A binder for this site has to cover a largely helical surface where aromatic and aliphatic side chains lie among charged ones. Burying the greasy groups releases water, but any charge buried with them needs a partner. The target is the C-terminal domain of a peptidase M1 alanyl aminopeptidase from Gammaproteobacteria, and the binder is a 90-residue minibinder.

Target sequence: MASSLLLGAVPSRGFHERWSNEPLVIDKWVGVQATSPREDTLDRVIALMGKADFSLRNPNRIRSLIGAFCGANQVCFHAADGRGYRFLADRVLDLDPLNPQIAARLLRSMVRWRRFDSERQRLMRAELSRILDNEVLSADVFEVASKSLED

Starting binder sequence: PSFEEYVSYAVEFVKKLFEKNPNLSEEERLELFLLGLTGAFPYVLENGGKLDFDPSEFSKIKTIEEFREVMLKNFPDNKEEIDEIVKFLQ

Computed backbone of the complex, before any changes:
Amino acid sequence: MASSLLLGAVPSRGFHERWSNEPLVIDKWVGVQATSPREDTLDRVIALMGKADFSLRNPNRIRSLIGAFCGANQVCFHAADGRGYRFLADRVLDLDPLNPQIAARLLRSMVRWRRFDSERQRLMRAELSRILDNEVLSADVFEVASKSLED
Amino acid sequence: PSFEEYVSYAVEFVKKLFEKNPNLSEEERLELFLLGLTGAFPYVLENGGKLDFDPSEFSKIKTIEEFREVMLKNFPDNKEEIDEIVKFLQ
């Protein structure tokens, strides 16, 4: 619902280039975009991950971009097609070997899946199960995913 | 959050940036201040707060005068504080 962030009309043309040497500015700027309610926000998040200054080894950028999308963009993260859940699970698997604490923290965006409608429950449970199907998981991610599915 | 809380957040965001970058143009200072100011809006709404103004008006601001006009329209009781912010950005 933070959704009419037409507020995200922070000028985007040339912004990244103008402020590329100021990580705090870029962190804030990607976070504003990640929380936008536009239908194409996930595509924009993915495009921002493709920029040269993005790294899965940069915890502040992960929180500002990926964390903000998964944790603060309820409209787009929970889109009916399940793309948000797939995106989160893929990023958890990417991050687990690099920084399992961050990966586990991100995964918490999907642990309350039982509170949603049956279709979203199915989609989220499938991604949690897919994570657990991996032969090598950190203790951090395993604990969060396995406890999320316990009953 | 109050008008003062939004402004304080924006000031905190830009304070070190302005010190680190003393040659910023008035336009660049405004750009950063707006980023700090508007970056808080999603979290206010998510936490059950309401914005008493139309946040889309902030998307059109390009100049200090436009900023003053939008701020005065939406926060008419804070004229002195808005004037101080304008001086801070200039």

All structures and binding effects here, however plausible, are computed predictions and have not been measured. Each mutant is made from, and compared with, the best design so far, called the parent sequence. Mutations are always in the binder.

The first mutant combines Phe13 to Asn with Glu31 to Asp. In helix 1, Phe13 rests on the target's Val25 and Lys28. In helix 2, Glu31 lies against target Phe15, forms a salt bridge with Arg18 and hydrogen-bonds to Trp19. This form of the binder is predicted to grip the target far less tightly. No reliable bound structure emerges. Asn gives up a hydrophobic ring and Asp shortens the acid's reach, so either could be responsible.

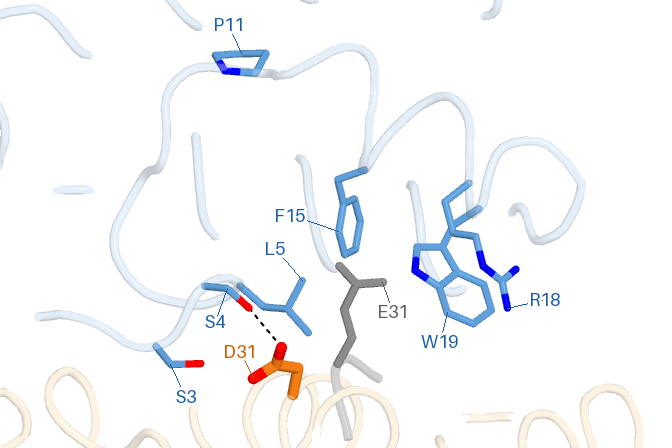
Glu31 to Asp near target Phe15, Arg18 and Trp19, with the old side chain in gray, the new one in orange and target residues in blue. Only one of the repeated predictions is pictured each time, with dashes for its possible hydrogen bonds; the text follows the consensus of the predictions, so the two can differ.

Pro42 to Ala and Glu46 to Asp alter helix 2 residues that touch target Thr35 and Ala72, respectively. In this binder, the pair reduces predicted binding. Asp46 still meets Ala72, but Ala42 only grazes Thr35, so a little lost packing may be the cost.

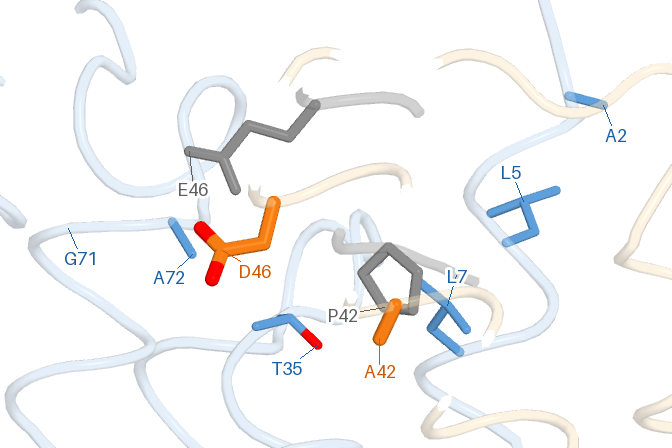
Pro42 to Ala and Glu46 to Asp, with target Thr35, Gly71 and Ala72.

Tyr9 to Lys changes a helix 1 residue with no lasting target contact, while Leu35 to Tyr changes a helix 2 residue seated against target Phe15, Lys28 and Trp29. By the calculation, the mutations appear to compromise binding severely. The binder cannot be placed with confidence. A hydroxyl may be unwelcome in this greasy spot, or losing Tyr9 may disturb the binder's own packing.

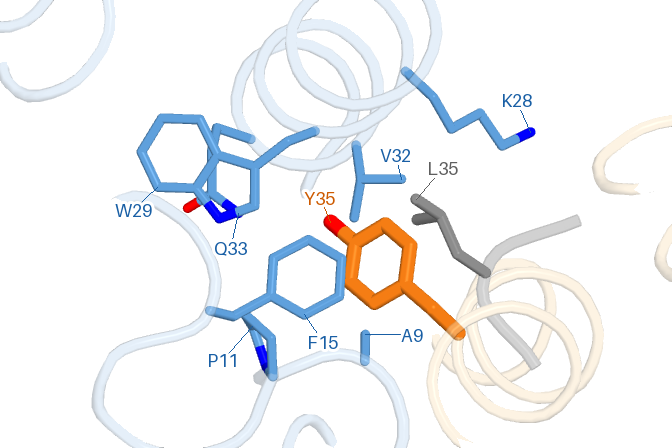
Leu35 to Tyr among target Phe15, Lys28, Trp29 and Val32.

Phe13 to Ile replaces the ring lying on target Val25 and Lys28, and Glu46 to Asp shortens the acid beside target Ala72. Applied to this binder, the pair is predicted to be highly detrimental. The complex has no dependable geometry. Asp46 was compatible with a bound structure earlier, which casts suspicion on Ile13, hydrophobic but unlike Phe in shape.

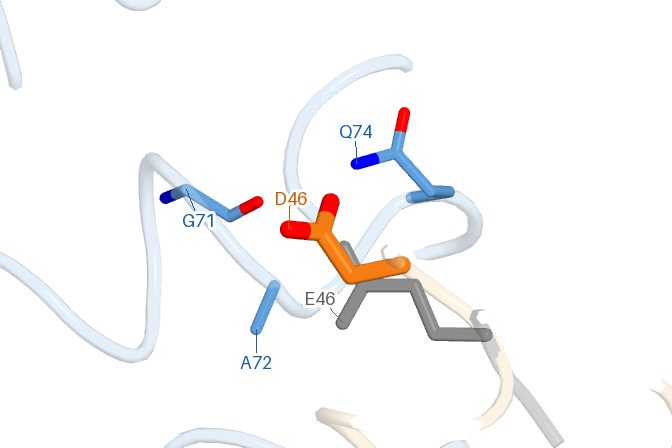
Glu46 to Asp beside target Gly71, Ala72 and Gln74.

Phe13 to Tyr comes with Leu32 to Tyr. Both original residues touch target Val25, with Phe13 also reaching Lys28 and Leu32, in helix 2, reaching Trp19. The expected effect on affinity is strongly detrimental. The model finds no convincing way to dock this mutant, perhaps because extra bulk and hydroxyl groups crowd the surface around Val25.

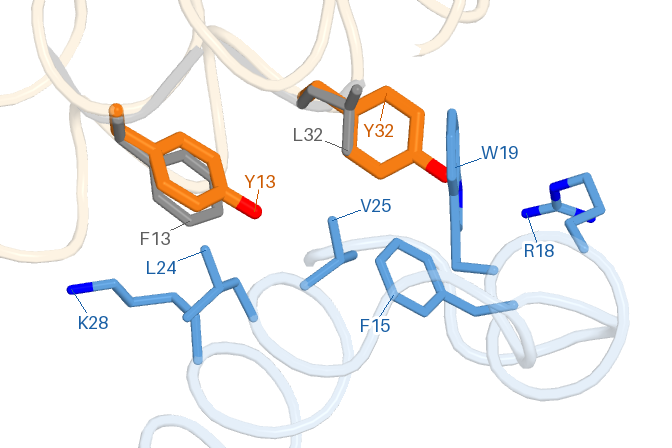
Phe13 to Tyr and Leu32 to Tyr, laid onto the parent's pose, with target Trp19, Val25 and Lys28.

Phe13 to Thr shrinks the side chain over target Val25 and Lys28, and Glu31 to Lys reverses the charge facing target Phe15, Arg18 and Trp19. The combination is modelled as unfavorable for binding. Thr13 keeps only Lys28, and Lys31 just brushes target Val10. The binder shifts, making some new contacts but giving up those of its Lys20 and Asn21 with target Glu22. Repulsion from Arg18 and a missing ring are both plausible causes.

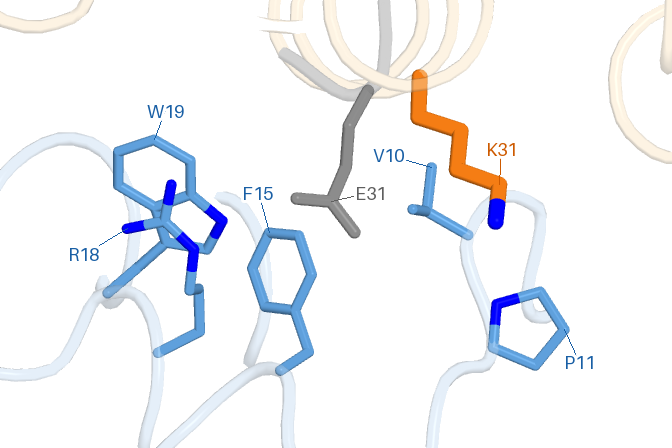
Glu31 to Lys, with target Val10, Phe15, Arg18 and Trp19.

Leu35 to Phe enlarges the residue against target Phe15, Lys28 and Trp29, and Gly39 to Val adds a side chain one turn along, where Gly skims target Val32. This form of the binder is predicted to grip the target more tightly. Phe35 keeps the leucine's partners and adds Pro11, while Val39 lightly touches Lys28 and Val32, and the binder's Glu46 leaves Ala72. Fuller hydrophobic coverage probably explains the gain, though the two contributions cannot be separated. Both mutations enter the parent sequence.

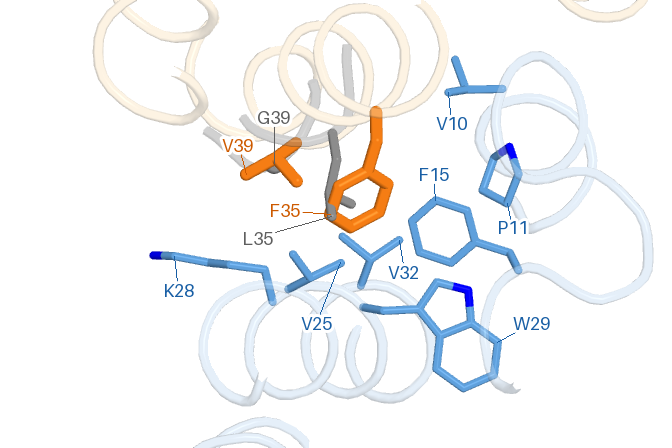
Leu35 to Phe and Gly39 to Val, with target Pro11, Phe15, Lys28, Trp29 and Val32.

Phe35 to Ser removes the ring from target Pro11, Phe15, Lys28 and Trp29, and Ser59 to Met changes a helix 3 residue next to target Gly8. In this binder, the mutations sharply reduce predicted binding. No trustworthy complex results. A small polar residue at position 35 would leave the target's aromatic rings poorly covered, which seems the likelier cause.

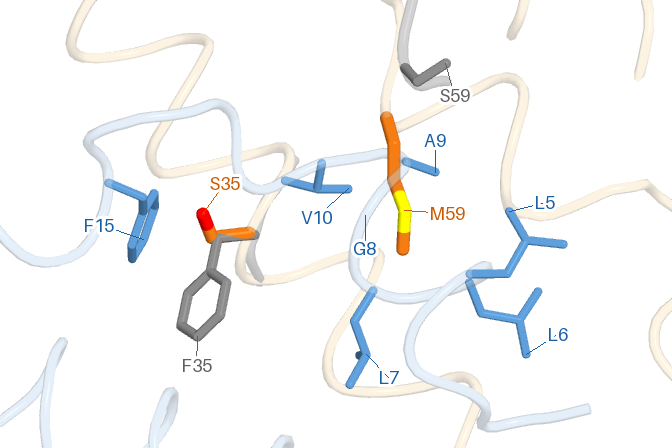
Phe35 to Ser and Ser59 to Met, laid onto the parent's pose, with target Gly8, Ala9 and Phe15.

Asn21 to Phe replaces a loop residue that hydrogen-bonds to target Glu22, and Phe58 to Val trims a helix 3 residue touching target Ala9. In the model, these changes appear to compromise binding badly. The binder's placement is uncertain. Phe cannot supply the side-chain hydrogen bond, and Val58 may leave a gap within the binder.

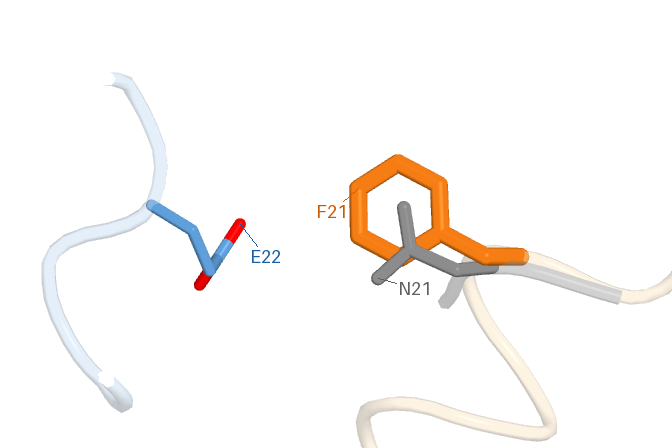
Asn21 to Phe beside target Glu22.

Glu31 to Lys is now paired with Leu45 to Phe. In this parent, Glu31 hydrogen-bonds to target Ser12 and Trp19, lies on Phe15 and pairs with Arg18, while Leu45, in helix 2, glances off target Ala2. The mutations are predicted to be very detrimental to binding. Lys31 holds no lasting contact, and Phe45 remains marginal. The binder's Glu28 trades Trp19 for a salt bridge with Arg18, and its Leu32 loses Val25. Both Lys31 mutants fare poorly, suggesting that this spot prefers an acid.

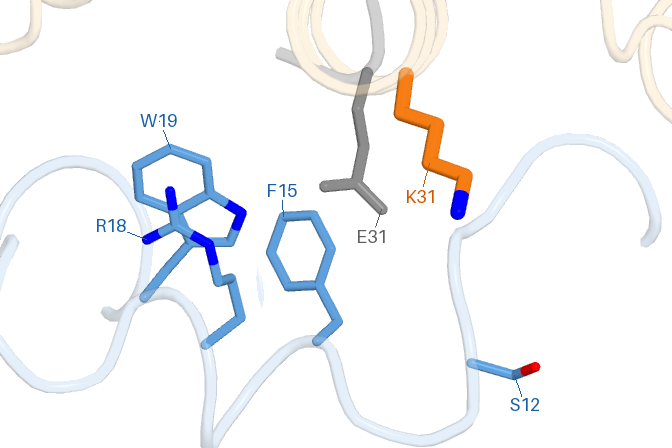
Glu31 to Lys, with target Ser12, Phe15, Arg18 and Trp19.

Leu32 to Gln and Phe35 to Asn put amides in place of the side chains covering target Trp19 and Val25, and Pro11, Phe15, Lys28 and Trp29, respectively. The computed effect on affinity is a large loss. There is no credible docked structure, probably because amides are costly to strip of water against such a nonpolar surface.

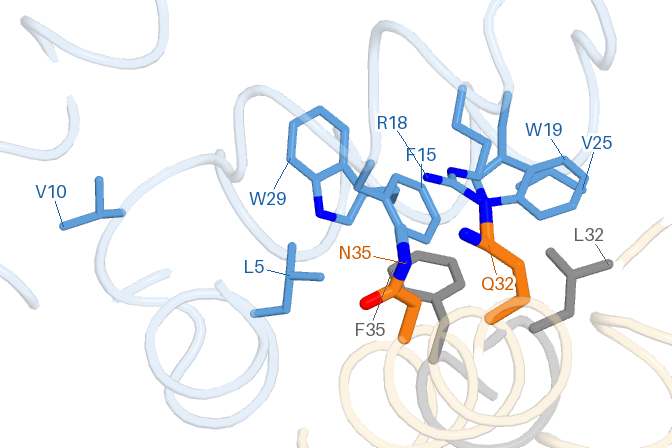
Leu32 to Gln and Phe35 to Asn, with target Phe15, Trp19, Val25 and Trp29.

Phe35 to Val shortens the residue lying among target Pro11, Phe15, Lys28 and Trp29, and Ser56 to Val changes a helix 3 position without a regular target partner. The pair is predicted to be very unfavorable for binding. The model does not settle on a binding mode. Val is hydrophobic but likely too short for position 35, and both new valines are mediocre helix formers.

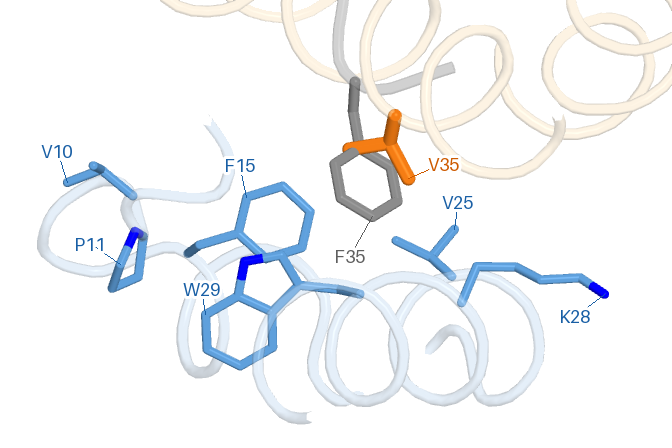
Phe35 to Val, with target Pro11, Phe15, Lys28 and Trp29.

Pro42 to Ala and Glu46 to Phe alter residues that have no persistent target contact in the current parent. This form of the binder is expected to grip the target more tightly. The binder repositions, with Ala42 against target Leu6 and Phe46 across Val32, Thr35, Ser36 and Pro37. Its Tyr9 gains a hydrogen bond to Lys28, Leu17 reaches Leu24, and Val39 settles on Lys28. Ala42 belonged to a poorer mutant earlier, so the new aromatic contact is the more tempting explanation, although that was a different parent and removing proline may also help the helix. Both mutations are carried forward.

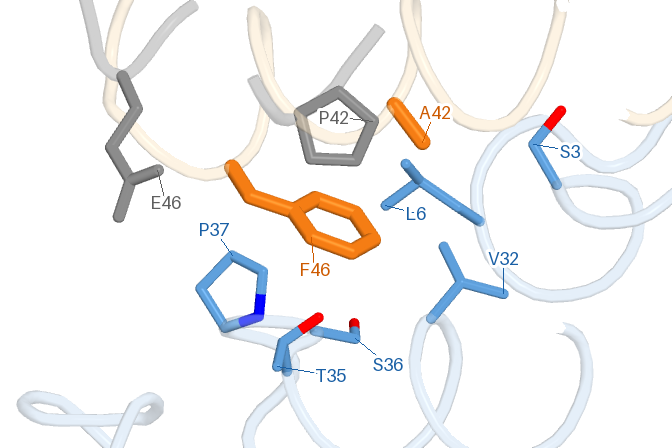
Pro42 to Ala and Glu46 to Phe, with the old binder laid onto the new pose, beside target Leu6, Val32, Thr35, Ser36 and Pro37.

Leu32 to Ile reshapes the residue on target Trp19 and Val25, and Phe46 to Asp puts a charge where the ring covers target Val32, Thr35, Ser36 and Pro37. In this binder, the pair greatly reduces predicted binding. Ile32 keeps its partners and adds Phe15, but Asp46 abandons its patch and only skims Ala2. The binder moves, and its Tyr9, Leu17 and Tyr43 lose their contacts with Lys28, Leu24 and Val32, respectively. Loss of the ring seems the main cause.

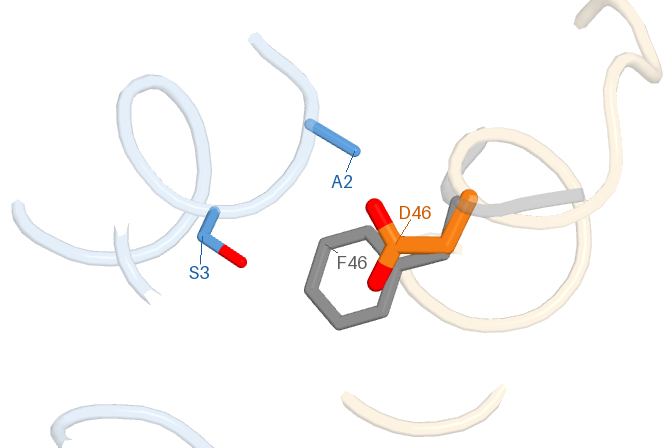
Phe46 to Asp, with the old binder laid onto the new pose, near target Ala2 and Ser3.

Phe35 to Trp enlarges the ring against target Phe15, Lys28 and Trp29, and Ser56 to Leu changes a residue with no consistent contact. By the calculation, the mutations appear to compromise binding heavily. Trp35 touches Pro11, Phe15 and Trp29 but misses Lys28, and the binder's Tyr43 loses Val32. Leu56 picks up target Leu5 and Leu6. The indole may be too large to seat well, though the contacts do not fully explain so large a drop.

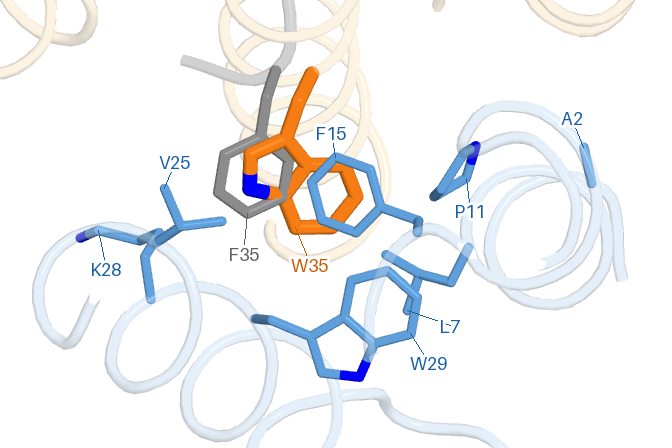
Phe35 to Trp, with target Pro11, Phe15, Lys28 and Trp29.

Glu28 to Tyr replaces a helix 2 residue lying on target Trp19, and Ser59 to Asn changes one that grazes target Ala9. Applied to this binder, the pair is predicted to be detrimental. Tyr28 touches both Arg18 and Trp19, Asn59 meets Gly8, and the binder's Pro55 gains Leu5. These added contacts do not explain the result, though removing a negative charge near Arg18 might contribute.

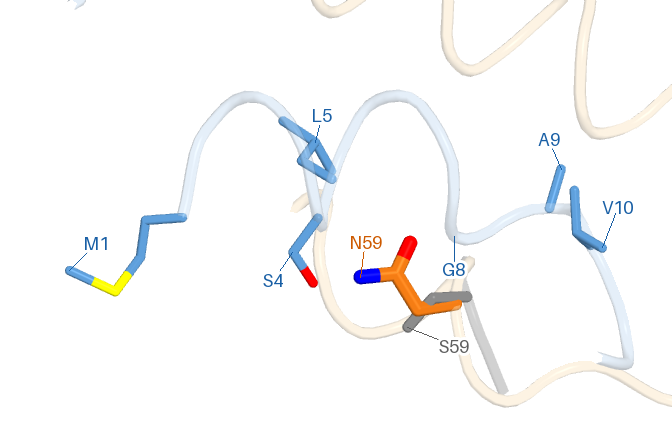
Ser59 to Asn near target Leu5, Gly8 and Ala9.

Lys16 to Arg changes a helix 1 residue at the fringe of target Leu24, and Phe46 to Tyr adds a hydroxyl to the ring on target Val32, Thr35, Ser36 and Pro37. Essentially no effect on affinity is expected. Arg16 sits more firmly on Leu24, and Tyr46 retains the ring's contacts while hydrogen-bonding to the backbone of Val32. That bond may merely repay the cost of taking the hydroxyl out of water. The parent sequence is retained.

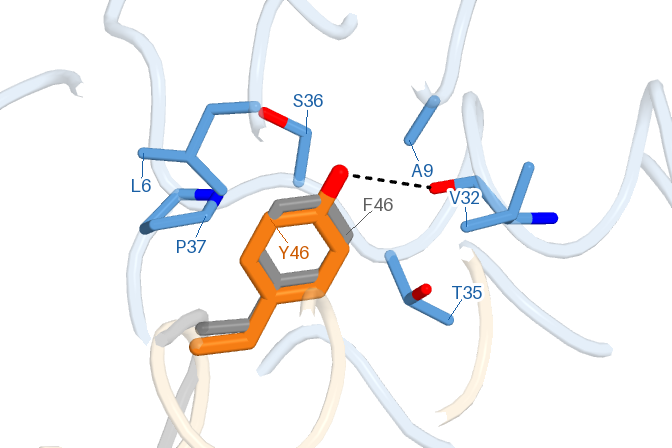
Phe46 to Tyr, with target Val32, Thr35, Ser36 and Pro37.

Phe35 to Leu restores the starting residue against target Phe15, Lys28 and Trp29, and Val39 to Thr adds polarity where Val meets target Lys28 and Val32. The combination is modelled as highly unfavorable for binding. Leu35 keeps the same partners, but Thr39 makes only faint contact. The binder shifts, so its Leu17 loses Leu24 and its Tyr43 and Phe46 both lose Val32. Phe35 and Val39 together seem to set the position of helix 2.

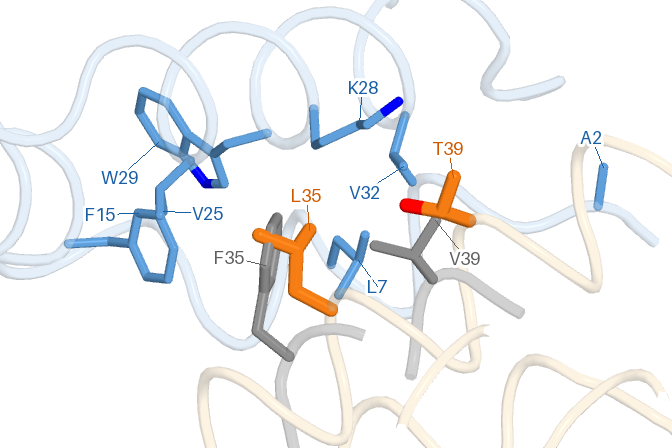
Phe35 to Leu and Val39 to Thr, with target Phe15, Lys28, Trp29 and Val32.

The best design overall carries Leu35 to Phe, Gly39 to Val, Pro42 to Ala and Glu46 to Phe. It is predicted to bind far better than the starting design, and its interface is modelled with confidence.

Final binder sequence: PSFEEYVSYAVEFVKKLFEKNPNLSEEERLELFLFGLTVAFAYVLFNGGKLDFDPSEFSKIKTIEEFREVMLKNFPDNKEEIDEIVKFLQ

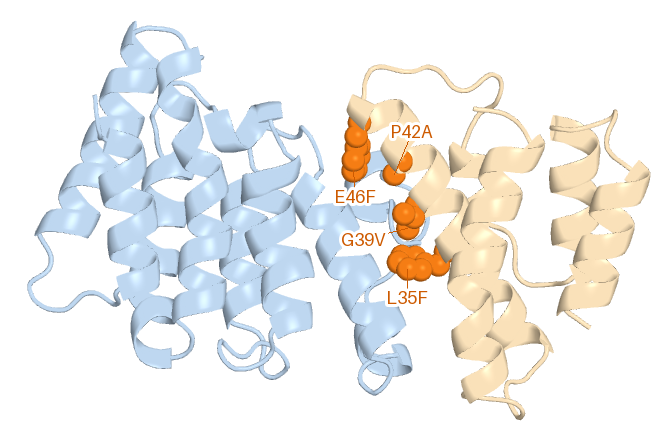
The whole final complex, with the target in pale blue, the binder in pale orange and side chains that differ from the start as orange spheres.

The predictions favor a continuous hydrophobic stripe along binder helix 2. It runs from Leu32 on target Trp19 and Val25, through Phe35 on Phe15, Lys28 and Trp29, and Val39 on Lys28 and Val32, to an aromatic ring at position 46 over Val32, Thr35, Ser36 and Pro37, where Phe or Tyr appears to serve. Binder Ala42 and Tyr43 fill in against Leu6 and Val32, and Phe13 and Leu17 of helix 1 cover Val25 from the side.

Around this stripe, the favored design keeps matched polar partners: binder Glu31 for target Arg18 and Trp19, Lys20 and Asn21 for Glu22, and Tyr9 for Lys28. The predictions argue against replacing Phe13, putting small, polar or oversized residues at position 35, placing polar groups at 32 or 39, shortening or reversing the acid at 31, or using Asp at 46. Extra contacts from helix 3 bring no predicted gain in these mutants. Because every mutant carries two mutations, these preferences remain inferences, and are firmest where several mutants agree.